# Reading a Nanobody Interface, One Mutation at a Time

The target here is a P2X purinoceptor 7-like protein from a chordate, and the binder is a nanobody, a single antibody domain that grips with three loops called CDR1, CDR2 and CDR3.

Target sequence: MDWCTCGNCVDHRKVKENVCCREQMRVCERREKEPGIDCITQHHGSPQVCLAVDVLETAYFAYRDHYGVTFGNDWKRYTAYRQFVRWCYEFLGKKNRVTLPSCTVAAIRNHFPSPDYTGFREADD

Starting nanobody: EVQLVESGGGLVQAGESLRLSCAASGSISGIVLMGWYRQPPGKQREGVAAINRRGGISYAESVKGRFAISKANAKNTVYLQMNSLRPEDTAVYYCKVSVKRYDYWGQGTQVTVSS

A model of the two together, with the target as the first chain:
Amino acid sequence: MDWCTCGNCVDHRKVKENVCCREQMRVCERREKEPGIDCITQHHGSPQVCLAVDVLETAYFAYRDHYGVTFGNDWKRYTAYRQFVRWCYEFLGKKNRVTLPSCTVAAIRNHFPSPDYTGFREADD
Amino acid sequence: EVQLVESGGGLVQAGESLRLSCAASGSISGIVLMGWYRQPPGKQREGVAAINRRGGISYAESVKGRFAISKANAKNTVYLQMNSLRPEDTAVYYCKVSVKRYDYWGQGTQVTVSS
Repeated sequence: MDWCTCGNCVDHRKVKENVCCREQMRVCERREKEPGIDCITQHHGSPQVCLAVDVLETAYFAYRDHYGVTFGNDWKRYTAYRQFVRWCYEFLGKKNRVTLPSCTVAAIRNHFPSPDYTGFREADD
Repeated sequence: EVQLVESGGGLVQAGESLRLSCAASGSISGIVLMGWYRQPPGKQREGVAAINRRGGISYAESVKGRFAISKANAKNTVYLQMNSLRPEDTAVYYCKVSVKRYDYWGQGTQVTVSS
């Protein structure tokens, strides 16, 4: 893929999710705090923030999405997307939206498989 | 190899304007991000503004509405117009150009805004 320079992007069903982490200033800032890595998914904090079930469960109870979210892996994906945005963008504001990088979305979806496509294409704070 | 030539820094009074420029040359096929970071005295380097290969622009919240990033693609040059400067904008400003998986940084340009 010519749009991927981090080495870990995939083509997702929604084209808007096909963004490289190296194109996003705030994601690059986070990556650069750990020298010697090419991709945000290689940062030691990425799995801790996005893939650790106990961290996601605690964060899920704090987010307003708890009510109405289906069981299975969908709430884990939803929560992981929000956790990533908070980890890189900190305080984004309610009117601001960001697209998650393809590599991060892929890592989350692979770790938490689901038969249904989760349509959370942009995460809010 | 990539060379970055930065210009435009200096000493100004609060409320004045400066324009930074950074021209990239050398092995620059595949630029994915061009932008400006700054390091205030005694603080960590922070992102100020960036423009990606798709034309998407990002600003730090502290500079939004006062700073404007642009680029001249034919010259591989990125500009930062800094208006309504404040003393808290005092920092060393670094140009960053990302080419494929490699990041290149300028040497830095001092911007000092006195009250």

Residues are numbered sequentially along each chain as shown, not by an antibody scheme.

The site combines a helical face with nearby loops. The helices supply Arg22, Glu23, Met25, Cys28, Glu29 and Glu32; the loops add Trp3, Thr5, Asn18, Val19, Cys20, Gln24, Asp38 and Asn96. It is mostly polar and rich in acids, with a few greasy or aromatic spots and a positive charge at Arg22.

Every structure and every outcome below is computed, and none has been checked at the bench. Each trial changes the parent, meaning the best design so far, and a variant replaces the parent only if it is predicted to bind better.

## 1. Gly56Val

Pick the right word for the Gly56Val variant's binding: stronger or weaker? Stronger, by prediction, so it becomes the parent.

Position 56 is in CDR2. The starting design has no reliable modelled pose, so there is no trustworthy "before" to compare. Even afterwards, Val56 makes no steady contact with the target. Valine restricts the backbone more than glycine does, which may help the loop hold its shape, but the contacts themselves don't explain the gain.

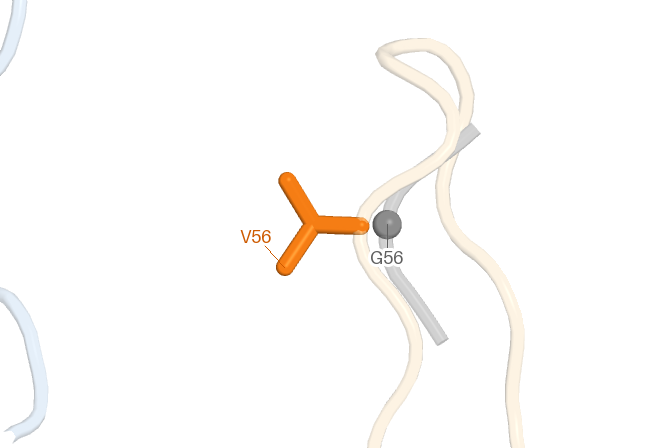
Gly56Val in close-up, with the old side chain gray and the new one orange; target residues would be blue, but none is close enough to be drawn. The close-ups each come from a single predicted structure, whose polar contacts are dashed; the text follows the consensus of the predictions, so the two can differ.

## 2. Lys100Met

Say we engineer Lys100Met into the binder. Gain, loss, or no real change in binding? A predicted loss, so the parent stays.

Lys100, in CDR3, only grazes the target's Thr5 and Arg22. The methionine variant has no dependable pose, so its new contacts can't be read. Swapping a charged side chain for a greasy one is a real change in character, but so light a contact doesn't account for the loss.

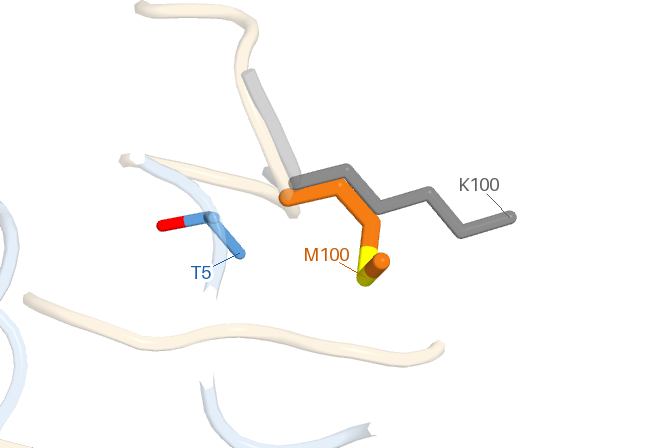
Lys100Met in close-up, with the target's Thr5.

## 3. Arg53Ser + Ser58Arg

Is Arg53Ser + Ser58Arg likely to be harmful to binding? Yes, and by a large margin in the predictions. The parent is kept.

Both positions are in CDR2. In the parent, Arg53 lies against the target's Trp3 and forms a salt bridge with Glu23, while Ser58 sits against Met25. The variant has no trustworthy pose. Serine can't replace arginine's charge, which may contribute, but the pair doesn't show which mutation does the damage.

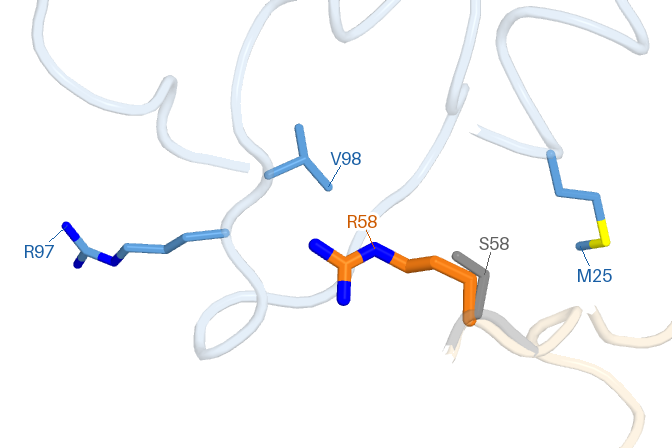
Ser58Arg, laid onto the earlier design's pose, near the target's Met25, Arg97 and Val98.

## 4. Arg53Asn + Lys96Arg

Would the Arg53Asn + Lys96Arg variant bind more strongly or more weakly? Much more weakly, according to the model, and the parent stands.

Arg53 again starts with its Trp3 contact and Glu23 salt bridge. Lys96, in CDR3, pairs with the target's Glu32 but also sits near Arg31, a like charge. No confident placement emerges for the variant. Asparagine gives up the positive charge facing Glu23, whereas Lys96Arg keeps its own charge, so position 53 is the likelier culprit, though the pair can't prove it.

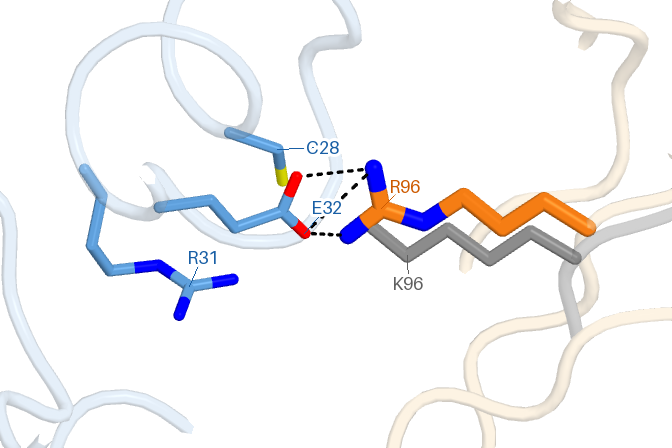
Lys96Arg in close-up, with the target's Cys28, Arg31 and Glu32.

## 5. Val32Ile + Arg53His

Suppose Val32Ile + Arg53His goes into the binder. Gain, loss, or no real change? A predicted gain, and this variant becomes the parent.

In CDR1, Val32 only brushes the target's Thr5, Arg22 and Glu23; the longer Ile32 settles firmly against Thr5 and Arg22. In CDR2, Arg53 gives up its Trp3 contact and Glu23 salt bridge, but His53 hydrogen-bonds to Glu23. Nearby, Arg54 now packs against Glu23, Asn52 bonds to that residue's backbone, and Tyr37 rests on Glu29's helical neighbor Glu32. Ile32's extra bulk may help, but the two mutations can't be credited separately.

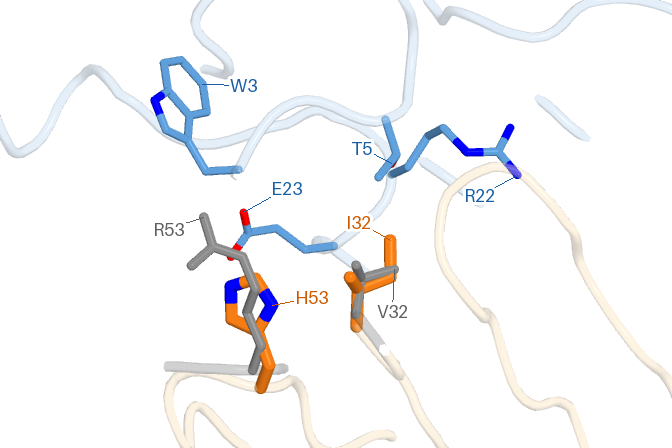
Val32Ile and Arg53His in close-up, with the target's Trp3, Thr5, Arg22 and Glu23.

## 6. Leu33Met + Tyr102Ser

Is Leu33Met + Tyr102Ser likely to be harmful to binding? No, it is predicted to be beneficial, and it is carried forward.

Leu33, in CDR1, touches the target's Arg22, Glu23, Met25 and Cys28 only lightly. Met33 makes fuller contact with Glu23, Gln24, Met25 and Cys28, perhaps because its side chain is longer and more flexible. In CDR3, residue 102 grazes Arg22 both before and after. Arg101 also gains a side-chain hydrogen bond to the backbone of Thr5. The contacts point toward Met33, but the mutations were never separated.

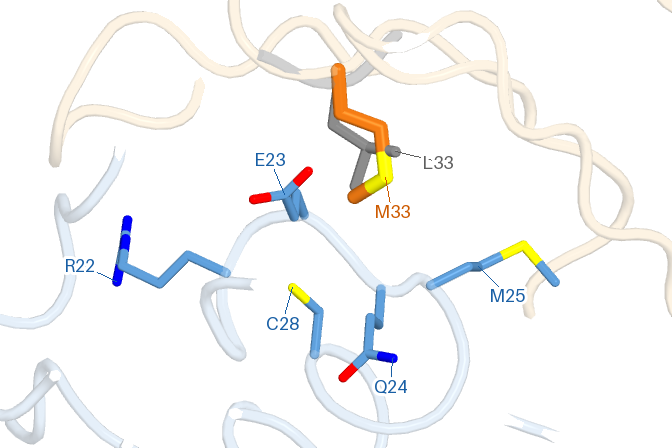
Leu33Met in close-up, with the target's Arg22, Glu23, Gln24, Met25 and Cys28.

## 7. Ile32Tyr + Asp103Asn

Stronger or weaker: which word fits the Ile32Tyr + Asp103Asn variant's binding? Far weaker, the model predicts, so the parent remains.

Tyr32 actually gains contacts: it keeps Thr5 and Arg22, adds Glu23, and hydrogen-bonds to Arg22. In CDR3, Asp103 loses salt bridges with the target's Arg22 and Arg31, though asparagine also removes a like charge near Glu32. Meanwhile Met33 loses Gln24, and both Asn52 and His53 lose contacts with Glu23. Tyrosine's size may push these neighbors out of place, but the effects of the two mutations remain tangled.

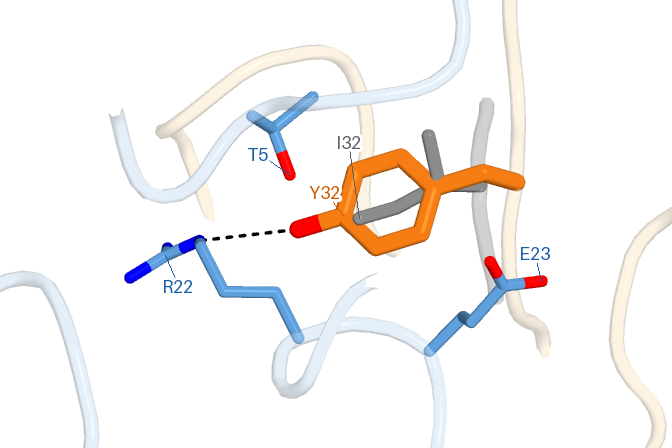
Ile32Tyr in close-up, with the target's Thr5, Arg22 and Glu23.

## 8. Arg101Tyr

Put Arg101Tyr into the binder: gain, loss, or no real change? A loss is predicted, and the parent holds its place.

In the parent, Arg101 in CDR3 is a busy residue. Its side chain forms a salt bridge with the target's Asp38 and hydrogen-bonds to the backbone of Thr5 and Cys6, while its own backbone bonds to Arg22. Tyr101 only grazes Thr5 and Arg22. Uncharged tyrosine can't form the salt bridge, a likely reason for the loss. New contacts from Ile32 to Glu23 and Lys100 to Thr5 don't make up for it.

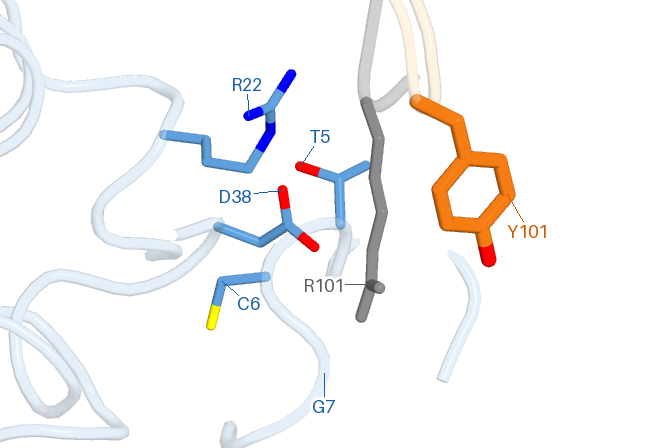
Arg101Tyr in close-up, with the target's Thr5, Cys6, Gly7, Arg22 and Asp38.

## 9. Ile32Met + Lys100Arg

Is Ile32Met + Lys100Arg likely to harm binding? Yes, the prediction is for weaker binding, and the parent is unchanged.

Ile32 packs on the target's Thr5 and Arg22; Met32 keeps Thr5 but loses Arg22. At position 100, arginine grazes the same two residues that lysine did. Methionine is more flexible than isoleucine and may hold this spot less firmly, but the pairing leaves that unproven.

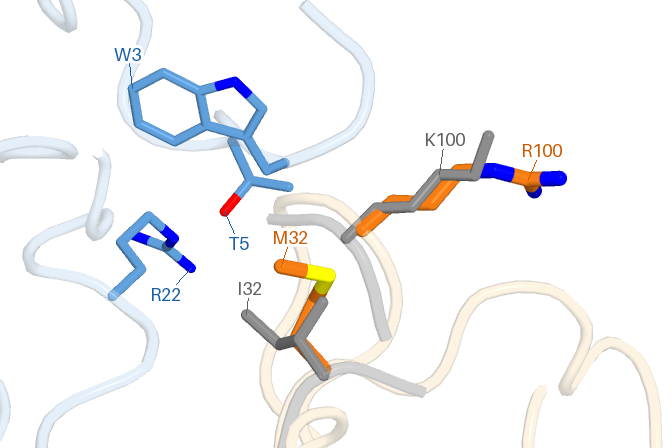
Ile32Met and Lys100Arg in close-up, with the target's Trp3, Thr5 and Arg22.

## 10. Ile32Val

Does Ile32Val make binding stronger or weaker? Weaker, by prediction, and the parent stays.

This trial isolates position 32. Valine is just one carbon shorter than isoleucine, yet its contact moves from the target's Thr5 and Arg22 to Glu23. The likely reason is reach: the smaller side chain fills less of the space beside Thr5 and Arg22.

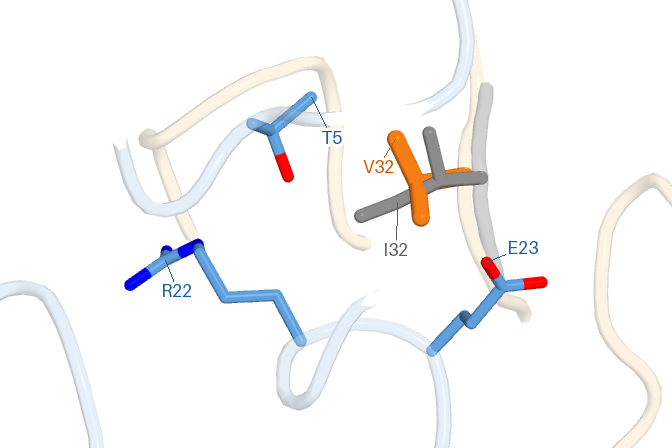
Ile32Val in close-up, with the target's Thr5, Arg22 and Glu23.

## 11. Ser58Asp + Arg101Gly

If Ser58Asp + Arg101Gly is built into the binder, should we expect gain, loss, or no real change? A loss, the model says, so the parent is retained.

Asp58 still packs on the target's Met25, as Ser58 does. Gly101, however, only brushes Thr5, and Arg101's salt bridge with Asp38 and its hydrogen bonds disappear. Glycine has no side chain to replace them, which probably matters. Asn52 and His53 also lose their packing on Glu23, so Asp58 can't be cleared of blame.

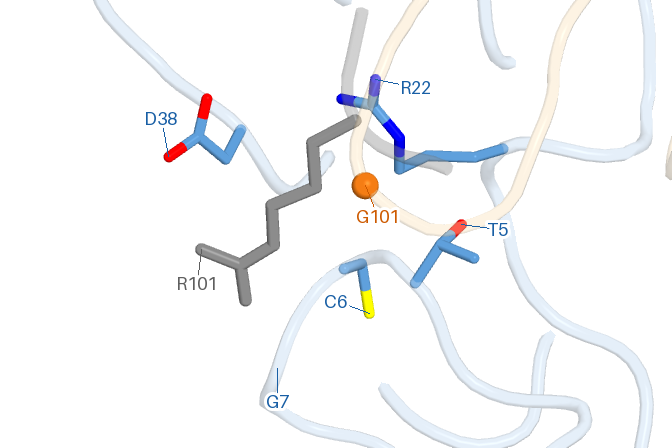
Arg101Gly in close-up, with the target's Thr5, Cys6, Gly7, Arg22 and Asp38.

## 12. Ser58Leu

Is Ser58Leu likely to be harmful to binding? Yes, severely so in the predictions. The parent is untouched.

Ser58 packs on the target's Met25, and a greasy leucine might seem a natural partner for methionine. Yet the variant has no pose worth trusting. Size is the plausible problem: leucine is much bulkier than serine, and there may be little room here.

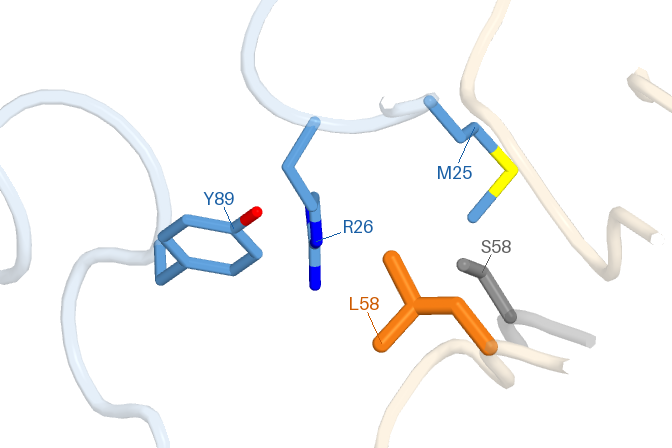
Ser58Leu in close-up, with the target's Met25, Arg26 and Tyr89.

## 13. Asn52Ser

Which word suits the Asn52Ser variant's binding, stronger or weaker? Stronger, by prediction, and it becomes the parent.

In CDR2, Asn52 hydrogen-bonds to the backbone of the target's Glu23 and packs on that residue. Ser52 keeps the packing and bonds to Glu23's side chain instead. Around it, Tyr37 gains a hydrogen bond to Glu29, Arg54 reaches Trp3, and Val56 finally packs on Glu23. There are costs too: Met33 loses Gln24 and Met25, and Gly47 loses a backbone bond to Glu29. The smaller serine may let its neighbors settle better.

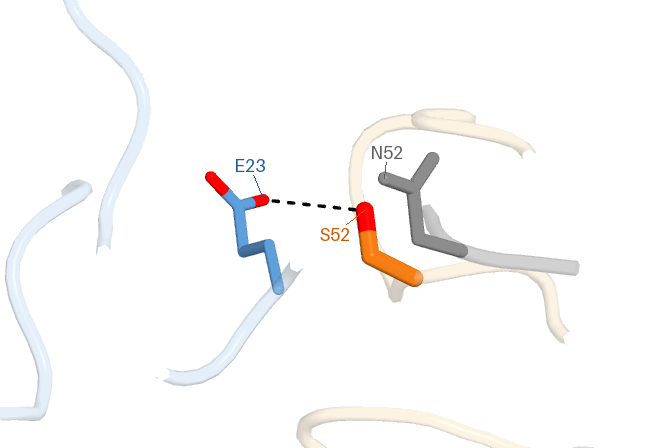
Asn52Ser in close-up, with the target's Glu23.

## 14. Ile32Gly + Tyr59Phe

Imagine Ile32Gly + Tyr59Phe in the binder. Gain, loss, or no real change? Loss, according to the predictions, and the parent stays.

Gly32 has no steady contact with the target, while residue 59, in CDR2, grazes Met25 either way. Arg101 and Gly47 pick up some contacts, but Tyr37 loses its hold on Glu29 and Glu61 loses a hydrogen bond to Asn96. Removing the side chain at 32 is the likelier cause, though not an isolated one.

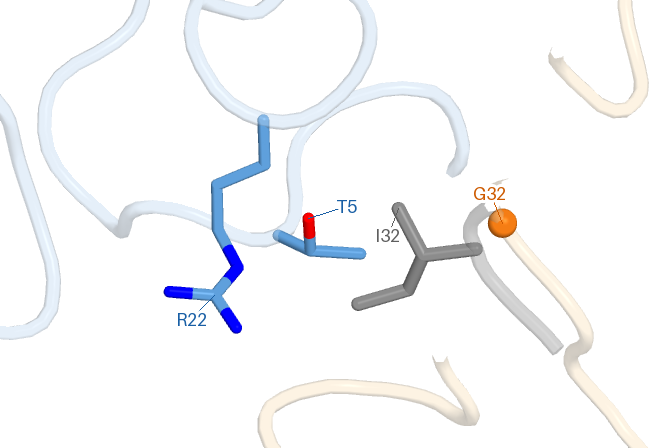
Ile32Gly in close-up, with the target's Thr5 and Arg22.

## 15. Lys96Arg

Is Lys96Arg likely to be harmful to binding? No, it is predicted to be roughly neutral, so the parent is kept.

Both side chains are positively charged, and both form a salt bridge with the target's Glu32. That shared charge probably explains the similar result. One backbone hydrogen bond, from Val99 to Arg22, is lost without visible cost in the prediction.

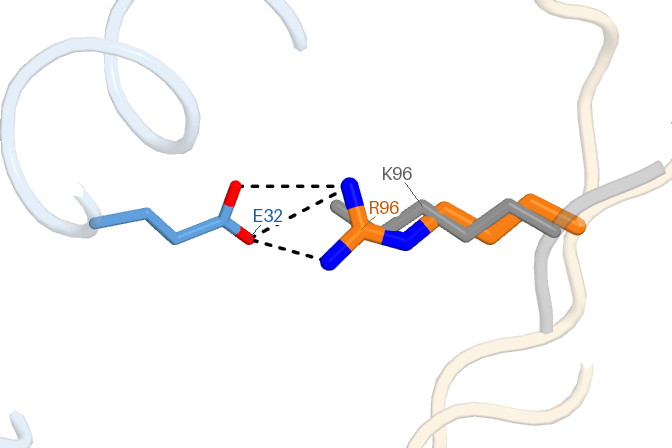
Lys96Arg in close-up, with the target's Glu32.

## 16. Arg54Ile

Stronger or weaker binding for the Arg54Ile variant? Much weaker, the model predicts, and the parent stands.

Arg54, in CDR2, does three jobs: it packs on the target's Trp3, hydrogen-bonds to the backbone of Asn18, and forms a salt bridge with Glu23. The isoleucine variant has no reliable pose. Isoleucine can offer greasy contact but neither the charge nor the hydrogen bond, a likely reason for so large a drop.

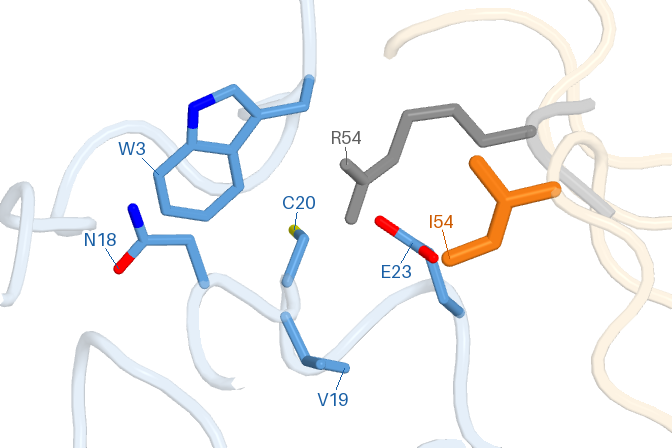
Arg54Ile in close-up, with the target's Trp3, Asn18, Val19, Cys20 and Glu23.

## 17. Lys100Met + Asp103Asn

What does Lys100Met + Asp103Asn bring to the binder: gain, loss, or no real change? A predicted gain, and the variant becomes the parent.

Residue 100 keeps its backbone hydrogen bond to the target's Arg22, and Met100 adds packing on Asp38. Asp103 sits close to Glu32, a like charge; Asn103 hydrogen-bonds to Glu32 instead. Removing that repulsion is a plausible benefit. Lys100Met alone did worse in an earlier parent, so its value may depend on Asn103 or on the other changes since.

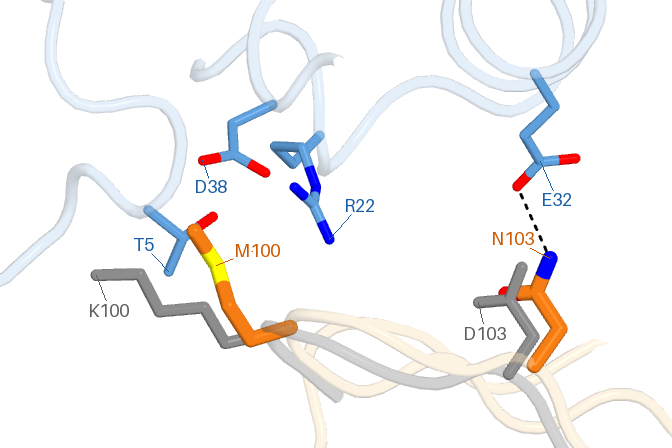
Lys100Met and Asp103Asn in close-up, with the target's Thr5, Arg22, Glu32 and Asp38.

## 18. Lys96Asp

Is Lys96Asp likely to be harmful to binding? Yes, very harmful by prediction, and the parent remains.

Lys96 forms a salt bridge with the target's Glu32. Aspartate reverses the charge, so attraction would probably become repulsion. The variant has no dependable pose, which leaves its actual contacts unknown.

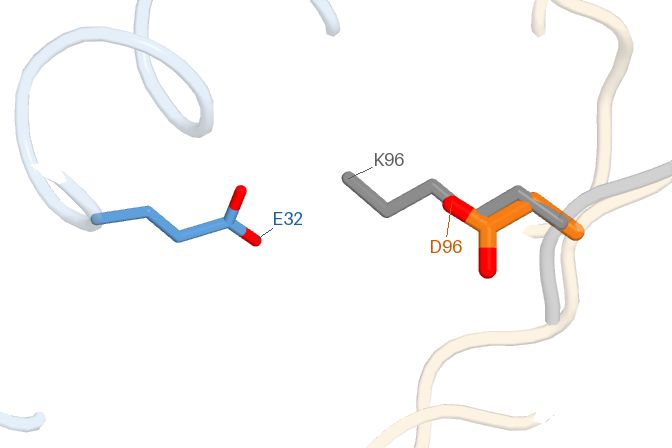
Lys96Asp, laid onto the earlier design's pose, near the target's Glu32.

## 19. Ile32Val + Arg101Phe

Does the Ile32Val + Arg101Phe variant bind more strongly or more weakly? Far more weakly, in the model's estimate, so the parent is kept.

Here Val32 still packs on the target's Thr5 and Arg22. Phe101 packs on Asp38 but can't form the salt bridge that Arg101 makes. Met100 trades Asp38 for Thr5, and Met33 gains Met25. The missing charge at 101 is the clearest loss, though the two mutations came together.

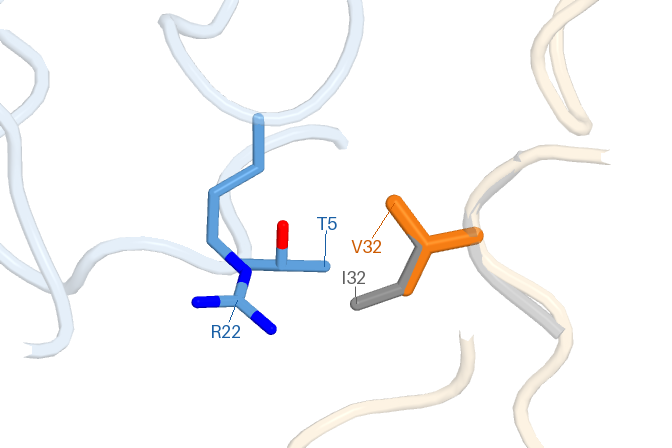
Ile32Val in close-up, with the target's Thr5 and Arg22.

## The best design

The best design overall is the Lys100Met + Asp103Asn variant from trial 17, predicted to bind far better than the starting nanobody, with a confident modelled interface.

Final nanobody: EVQLVESGGGLVQAGESLRLSCAASGSISGIIMMGWYRQPPGKQREGVAAISHRGVISYAESVKGRFAISKANAKNTVYLQMNSLRPEDTAVYYCKVSVMRSNYWGQGTQVTVSS

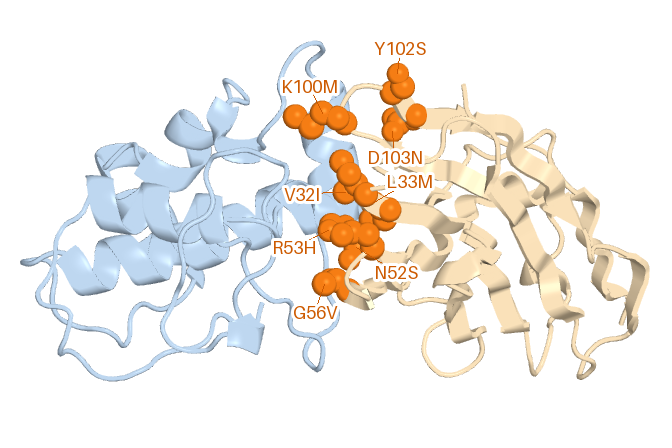
The whole complex, with the target pale blue, the binder pale orange, and the side chains that differ from the start shown as orange spheres.

## What this target wants from a binder

The predictions favor positive charges placed opposite the target's acids. Arg54 serves Glu23 while also reaching Trp3 and Asn18, and isoleucine fails badly there. Position 96 needs a positive charge for Glu32: lysine and arginine do about equally well, and aspartate does not. Arg101 pairs with Asp38; tyrosine is predicted to be worse, and glycine and phenylalanine also lost, though each in a pair.

In CDR1, position 32 favors isoleucine against Thr5 and Arg22. Valine alone is weaker, and methionine, glycine and tyrosine all lost in pairs. Met33 looks useful beside Glu23 and Cys28, but it arrived with Tyr102Ser.

In CDR2, small residues suit two positions. Ser52 bonds to Glu23, and Ser58 rests against Met25, where leucine is predicted to be very costly. Val56 also helps. His53 is acceptable in the winning combination, though its own contribution is unknown.

In CDR3, Met100 and Asn103 are best treated as a pair. Asn103 avoids placing a negative charge beside Glu32.

What to avoid, then, is acid facing acid, bulk at position 58, and the loss of the arginines at 54 and 101. These are the model's preferences, and whether any of these designs really binds is still unknown.